Mutating a minibinder against a nucleotidyltransferase substrate binding protein

Target, the nucleotidyltransferase substrate binding protein from endosymbiont GvMRE of Glomus versiforme: MPRYILDGELDIEHLISARDFLAEALQEAETKLEIAGTIQAFEVCYELTWKTLKKVLFAYGVEASSARETFRLAAQQGWISNPKTWFVYLKKRNITVHEYQEQIMEKVYPVLPQFLKNLNSLIKKLEKL

Starting binder: EESSSVSLKEVFKKIMKKLSRAHEAGNPQAVETVYQIFDQLEDFIDSGDDVDLDELFELLEKL

In silico complex, binder last:
Amino acid sequence: MPRYILDGELDIEHLISARDFLAEALQEAETKLEIAGTIQAFEVCYELTWKTLKKVLFAYGVEASSARETFRLAAQQGWISNPKTWFVYLKKRNITVHEYQEQIMEKVYPVLPQFLKNLNSLIKKLEKL
Amino acid sequence: EESSSVSLKEVFKKIMKKLSRAHEAGNPQAVETVYQIFDQLEDFIDSGDDVDLDELFELLEKL
């Protein structure tokens, strides 16, 4: 089911759906493989977040060429409070690409509850547009 | 135009069920199935919002 913002210009249903799953997974995942699936959901949420923000920025006449620039510009618009928080998630996303399961479990999984809270706050801001 | 009948949340839930069954089975083919699922998700991320989620869900049914 679509979730339009910007007077029908942008559907953010995939971002909301991925966020909803991440929230359930953090409550329910118990096995190592289920936790790996939860990490995958984080990766999708992260990518959809900055790509959605990039599309919103473009609708306001602002081009962003990277995730880092996107978060900086989104903070200037007031949609996120501190871009450095999201730079942390950029680094965690890089860990999921380059590291083995043990490092991902140690360095990425513990931050996901706070990532979810920040994502929920951002989605609430986006839904008002 | 018709929208996809399968949501991204439903796709993830299907993946999670496959991962749970792979854990219970504890065999090399179950682990390989998990990696194939992750490869499909990477293709979805690269494609953005244009991926046919019904098609992805059908592929997951076969794994």

Nothing here was measured; every structure and every effect on binding is a prediction.

Trial 1. A22T/I45N changed two helices of the starting binder. A22, in helix 1, grazed target L33, while I45, in helix 2, lay against target V44 and E47 and made a backbone hydrogen bond with K51. The substitutions sharply reduced predicted affinity, and the variant could not be placed reliably on the target. A polar asparagine may be a poor partner for target V44, but the two effects were not separated.

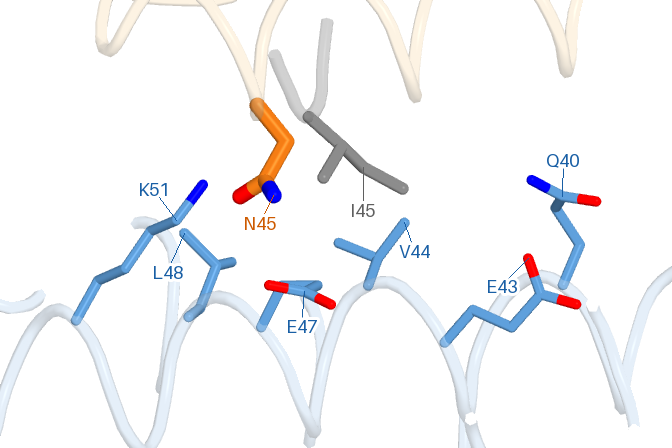
I45N, overlaid on the earlier pose near target V44, E47 and K51, with the old side chain gray, the new one orange and target residues blue. These views use one predicted model apiece and draw its polar contacts as dashes; the text follows the consensus of the predictions, so the two can differ.

Trial 2. L8F/L19F replaced two helix 1 leucines. L8 touched target H14 and A18 and had a backbone hydrogen bond with S17; L19 touched target L33. Predicted affinity was far lower than for the starting binder, with no dependable binding pose. Phenylalanine keeps the hydrophobic character but adds a rigid ring, for which one or both sites may have lacked room.

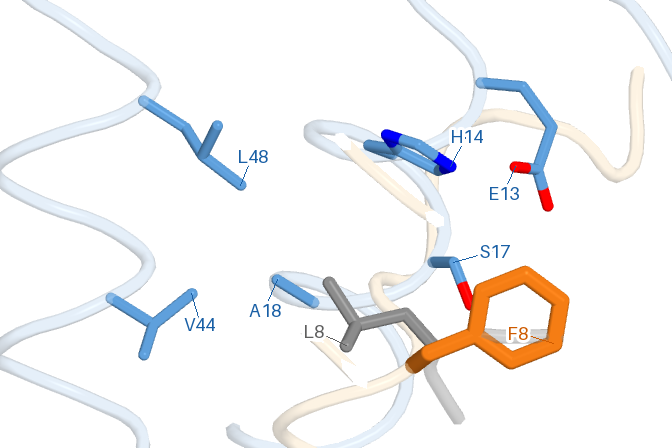
L8F, overlaid on the earlier pose beside target H14, S17 and A18.

Trial 3. I45L/D49S altered I45, the neighbor of target V44 and E47, and the loop residue D49, which formed a salt bridge with target K55. The prediction was a large loss of binding, and the model of the complex became uncertain. Serine cannot form that salt bridge, and leucine branches farther from the backbone than isoleucine; either could have mattered.

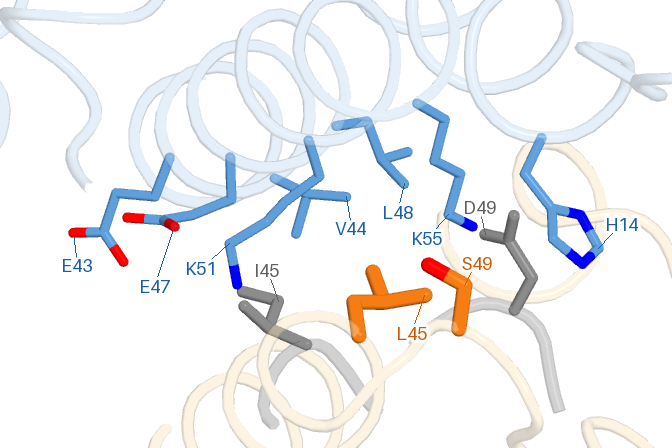
I45L/D49S, with target V44, E47, K51 and K55.

Trial 4. K9A shortened a helix 1 lysine that ran along target S17, D20, F21 and E24, with a backbone hydrogen bond to S17 and a salt bridge to E24. The variant was predicted to engage the target far less strongly than the starting binder, and had no trustworthy pose. This version of the binder apparently depended on the lysine's long chain, its charge or both.

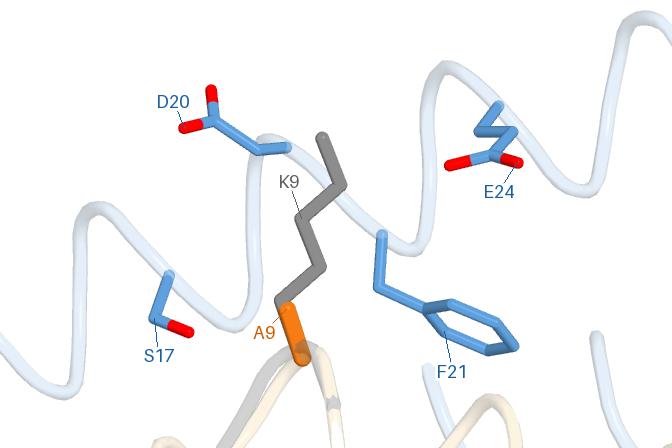
K9A, with target S17, D20, F21 and E24.

Trial 5. F12Y added a hydroxyl to the helix 1 ring that rested on target F21, A41 and V44. In the calculations this was a major regression from the starting binder, leaving its placement unresolved. These target residues are nonpolar, so the hydroxyl probably met crowding or lacked a hydrogen-bonding partner.

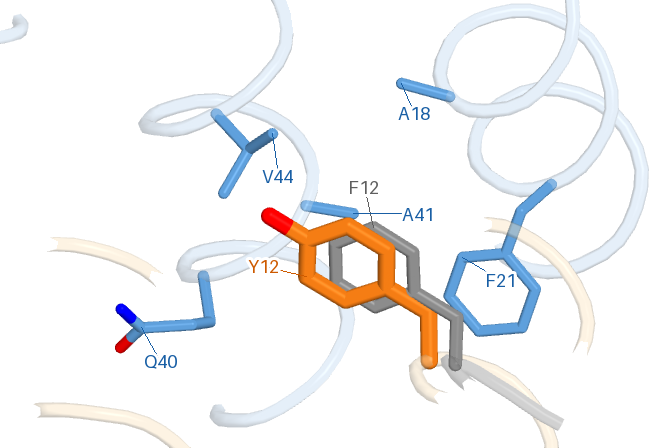
F12Y, overlaid on the earlier pose among target F21, A41 and V44.

Trial 6. I45V removed one carbon from the side chain facing target V44 and E47. The substitution enhanced predicted affinity, and the variant became the current lead. V45 kept both contacts and the backbone hydrogen bond with target K51. Binder D46 gained a salt bridge to K51, while binder L8 and L41 lost touch with target A18 and Q40, respectively. The smaller branched side chain may have let helix 2 settle more favorably.

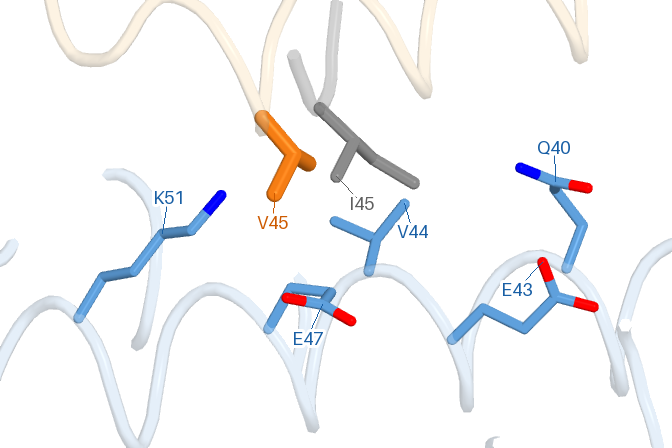
I45V, with target V44, E47 and K51.

Trial 7. K9M/F44L replaced K9, still paired with target E24, and the helix 2 residue F44, which leaned on target H14. Computed affinity was much lower than that of the current lead, and no convincing pose emerged. Methionine preserves much of lysine's length without its charge, and leucine gives up the aromatic ring, but the loss could not be assigned to either.

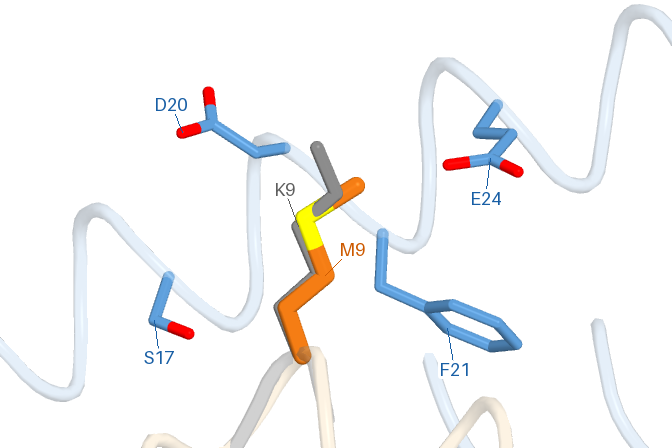
K9M, with target S17, D20, F21 and E24.

Trial 8. F12L removed the ring that, in the current lead, contacted target F21, Q40, A41 and V44. The calculations called this a severe loss of binding and gave no reliable arrangement of the complex. At this stage the binder seemed to need the broad surface of phenylalanine, which leucine could only partly replace.

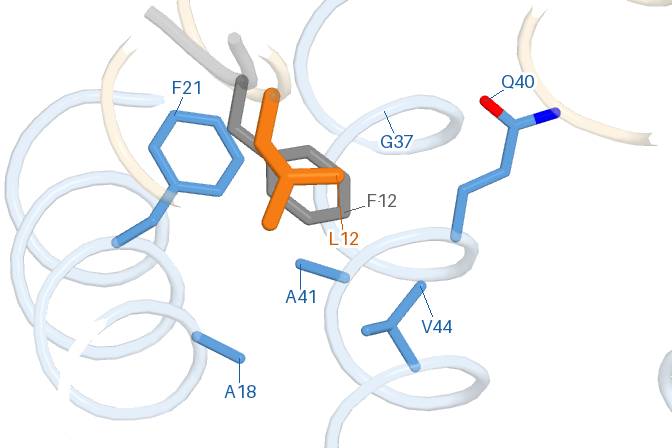
F12L, with target F21, Q40, A41 and V44.

Trial 9. E1Q/E42K changed the N-terminal E1, which had no lasting target contact, and E42 in helix 2, which brushed target R93. The variant was predicted to engage the target more strongly than the current lead, and both mutations were carried forward. Q1 stayed uninvolved, whereas K42 touched target E43, formed a salt bridge with it and hydrogen-bonded to Q40. Among other shifts, binder F12 traded target Q40 for A18, and binder S20 lost a hydrogen bond to target E34. A positive charge beside E43 was the likeliest benefit, although E42K was not tested alone.

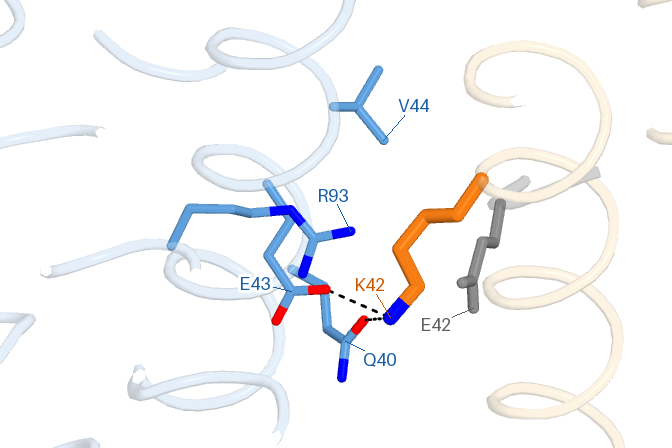
E42K, with target Q40, E43 and R93.

Trial 10. K13R/F38Y modified K13 in helix 1, which touched target F21 and formed a salt bridge with E24, and F38 in helix 2, which lay over target G37 and Q40. The result was a steep predicted regression from the current lead. Both new residues kept the old contacts. Binder K9 lost its salt bridge to target E24, while binder S20 and H23 regained contacts with target E34 and T31. These changes did not readily explain so large a drop.

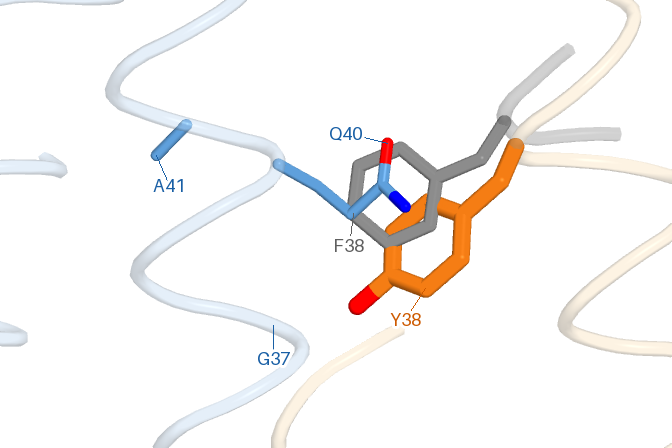
F38Y, with target G37, Q40 and A41.

Trial 11. F38M exchanged the ring over target G37 and Q40 for a flexible, unbranched side chain. The substitution raised predicted affinity and was kept in the current lead. M38 touched only Q40, and binder F12 lost its contact with target A18. The gain therefore did not come from added contacts; methionine may simply have fitted against the target helix with less strain.

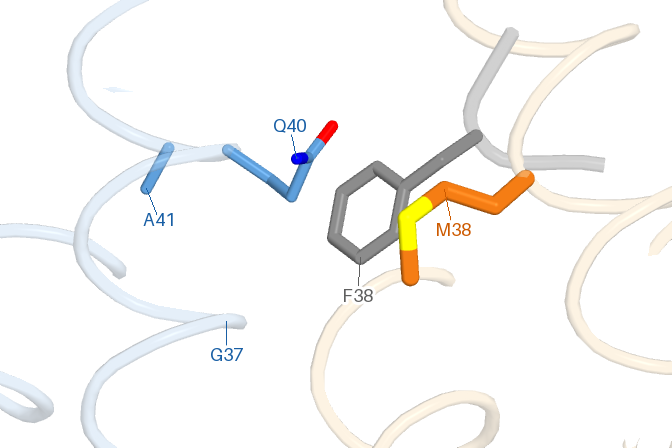
F38M, with target G37, Q40 and A41.

Trial 12. H23E put an acid in place of the helix 1 histidine that touched target L33. Modelled affinity was lower than that of the current lead. E23 still reached L33, and binder M38 gained a backbone hydrogen bond with target Q40, but binder K42 lost its own hydrogen bond to Q40. That loss, or a negative charge beside a hydrophobic leucine, may have been the cost.

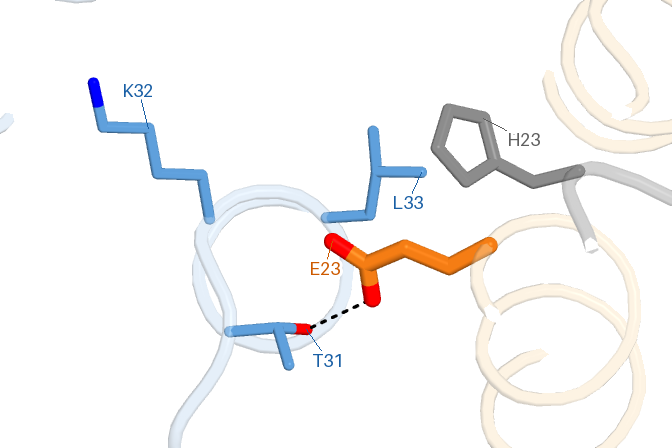
H23E, with target T31, K32 and L33.

Trial 13. Y35N/D46S changed two helix 2 residues. Y35 only skimmed target L33, and D46 made a backbone hydrogen bond with target K51 while sitting near the like-charged E47. The pair was predicted to enhance binding, and the variant became the current lead. N35 made no persistent contact, and S46 kept the hydrogen bond. Binder L8 picked up target A18 and binder M16 picked up L33, while binder K9 lost some contact with target S17 and V45 lost its hydrogen bond to K51. Relief of repulsion from E47 was a plausible reason, though neither mutation was isolated.

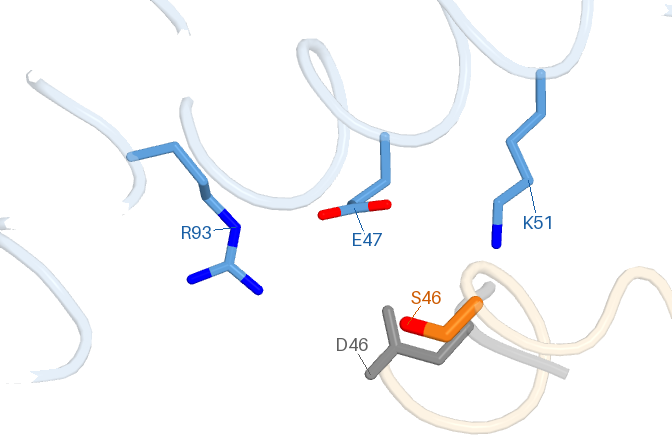
D46S, with target E47, K51 and R93.

Trial 14. K9A/H23E combined two earlier mutations. K9 now touched target D20 and F21 and bonded to S17 and E24, and H23 touched target L33. The variant was expected to engage the target less strongly than the current lead. A9 contacted only S17, keeping the backbone hydrogen bond, and E23 stayed on L33. Since H23E alone had also been unfavorable, this loss could not be pinned on K9A.

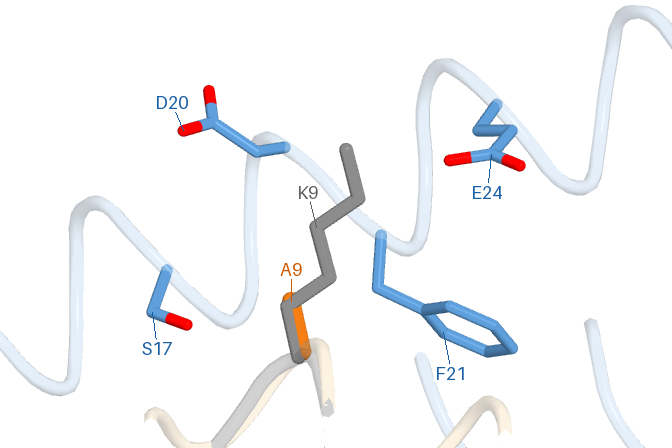
K9A, with target S17, D20, F21 and E24.

Trial 15. L8V/K42E shortened L8, which touched target H14, A18 and V44, and reversed the charge of K42, the partner of target Q40 and E43. The predictions showed a large regression from the current lead. V8 kept H14, A18 and the backbone hydrogen bond with S17 but no longer reached V44. E42 formed a salt bridge with target R93, yet lost the Q40 hydrogen bond and lay against the like-charged E43. Repulsion there would agree with trial 9, although the shorter V8 may have contributed.

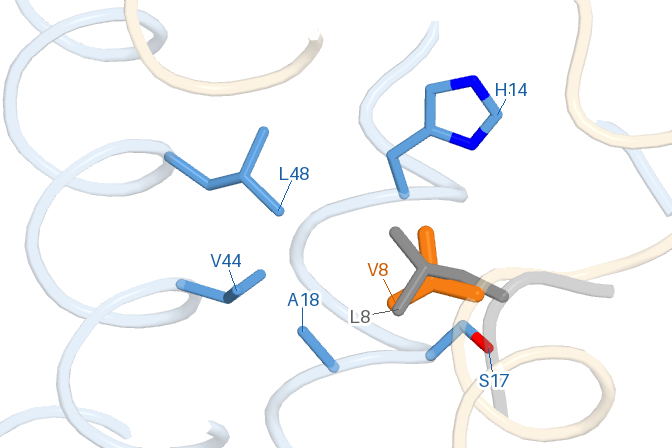
L8V, with target H14, S17, A18 and V44.

Trial 16. F12L was tried again, with F12 in the current lead touching target F21, Q40, A41 and V44. The substitution was roughly neutral for predicted affinity and was not adopted. L12 reached only F21. Binder F44 and V45 lost contact with target H14 and V44, respectively, while binder K9 regained some with target S17. The contrast with trial 8 suggests that the mutations acquired since had made the binder less dependent on this ring.

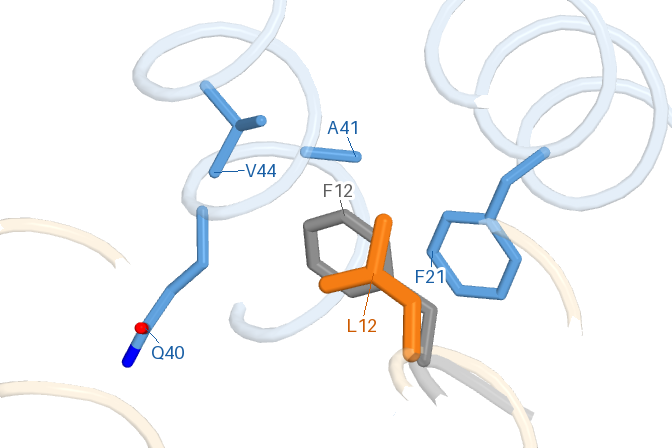
F12L, with target F21, Q40, A41 and V44.

Trial 17. K9A/F44K removed the lysine spanning target D20, F21 and E24 and replaced the ring touching target H14. Computed affinity was similar to that of the current lead, which was retained. A9 contacted only target S17, and K44 had no stable partner. Given the collapse with K9A in trial 4, the improved interface may have become able to spare these contacts, though an offsetting benefit from F44K could not be excluded.

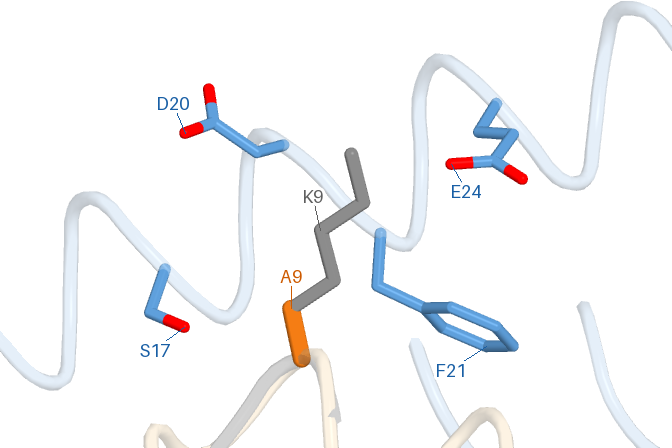
K9A, with target S17, D20, F21 and E24.

Trial 18. K13R, now on its own, changed the lysine that touched target F21 and paired with E24. The calculations indicated essentially no effect on binding, and the current lead stood. R13 preserved both interactions, while binder M16 lost touch with target L33. Either long, positive side chain appeared to suit this site, which points to F38Y as the likelier problem in trial 10, although the background differed.

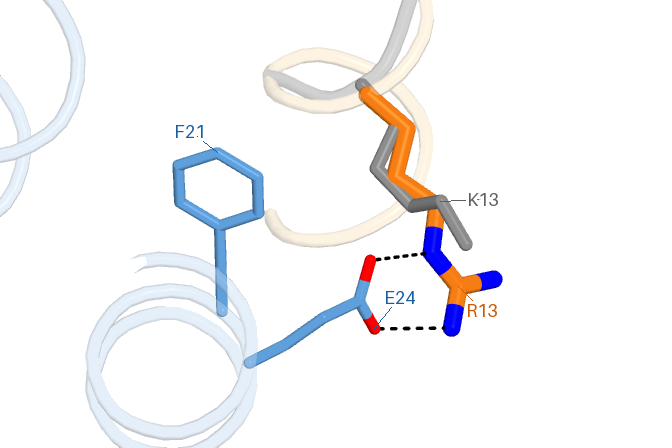
K13R, with target F21 and E24.

The best design overall came from trial 13 and carried E1Q/Y35N/F38M/E42K/I45V/D46S. It had a confidently modelled interface and was predicted to bind far better than the starting binder.

Final binder: QESSSVSLKEVFKKIMKKLSRAHEAGNPQAVETVNQIMDQLKDFVSSGDDVDLDELFELLEKL

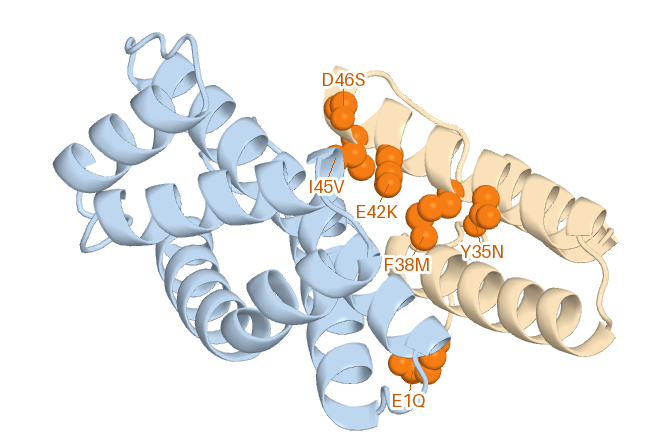
The final complex, with the target pale blue, the binder pale orange and the side chains that differ from the start as orange spheres.

For this target, the predictions favor a hydrophobic center with positive charges at its edges. On binder helix 1, L8 and F12 covered target H14, A18, F21, A41 and V44, while M16, L19 and H23 met target L33. Leucine at 8 and phenylalanine at 12 were the safest choices. K9 and K13 both paired with target E24, and arginine also served at 13. The improved binder tolerated F12L and K9A/F44K, but earlier versions failed with F12L or K9A, so that tolerance should not be assumed elsewhere.

On binder helix 2, the predictions favor flexible methionine at 38 against target Q40 and compact valine at 45 against target V44, E47 and L48. With less certainty, because they arrived in paired mutations, they also favor lysine at 42 beside target E43 and a neutral serine at 46 near target E47. They argue against tyrosine at 12 and probably at 38, glutamate at 23, and acids facing target E43 or E47.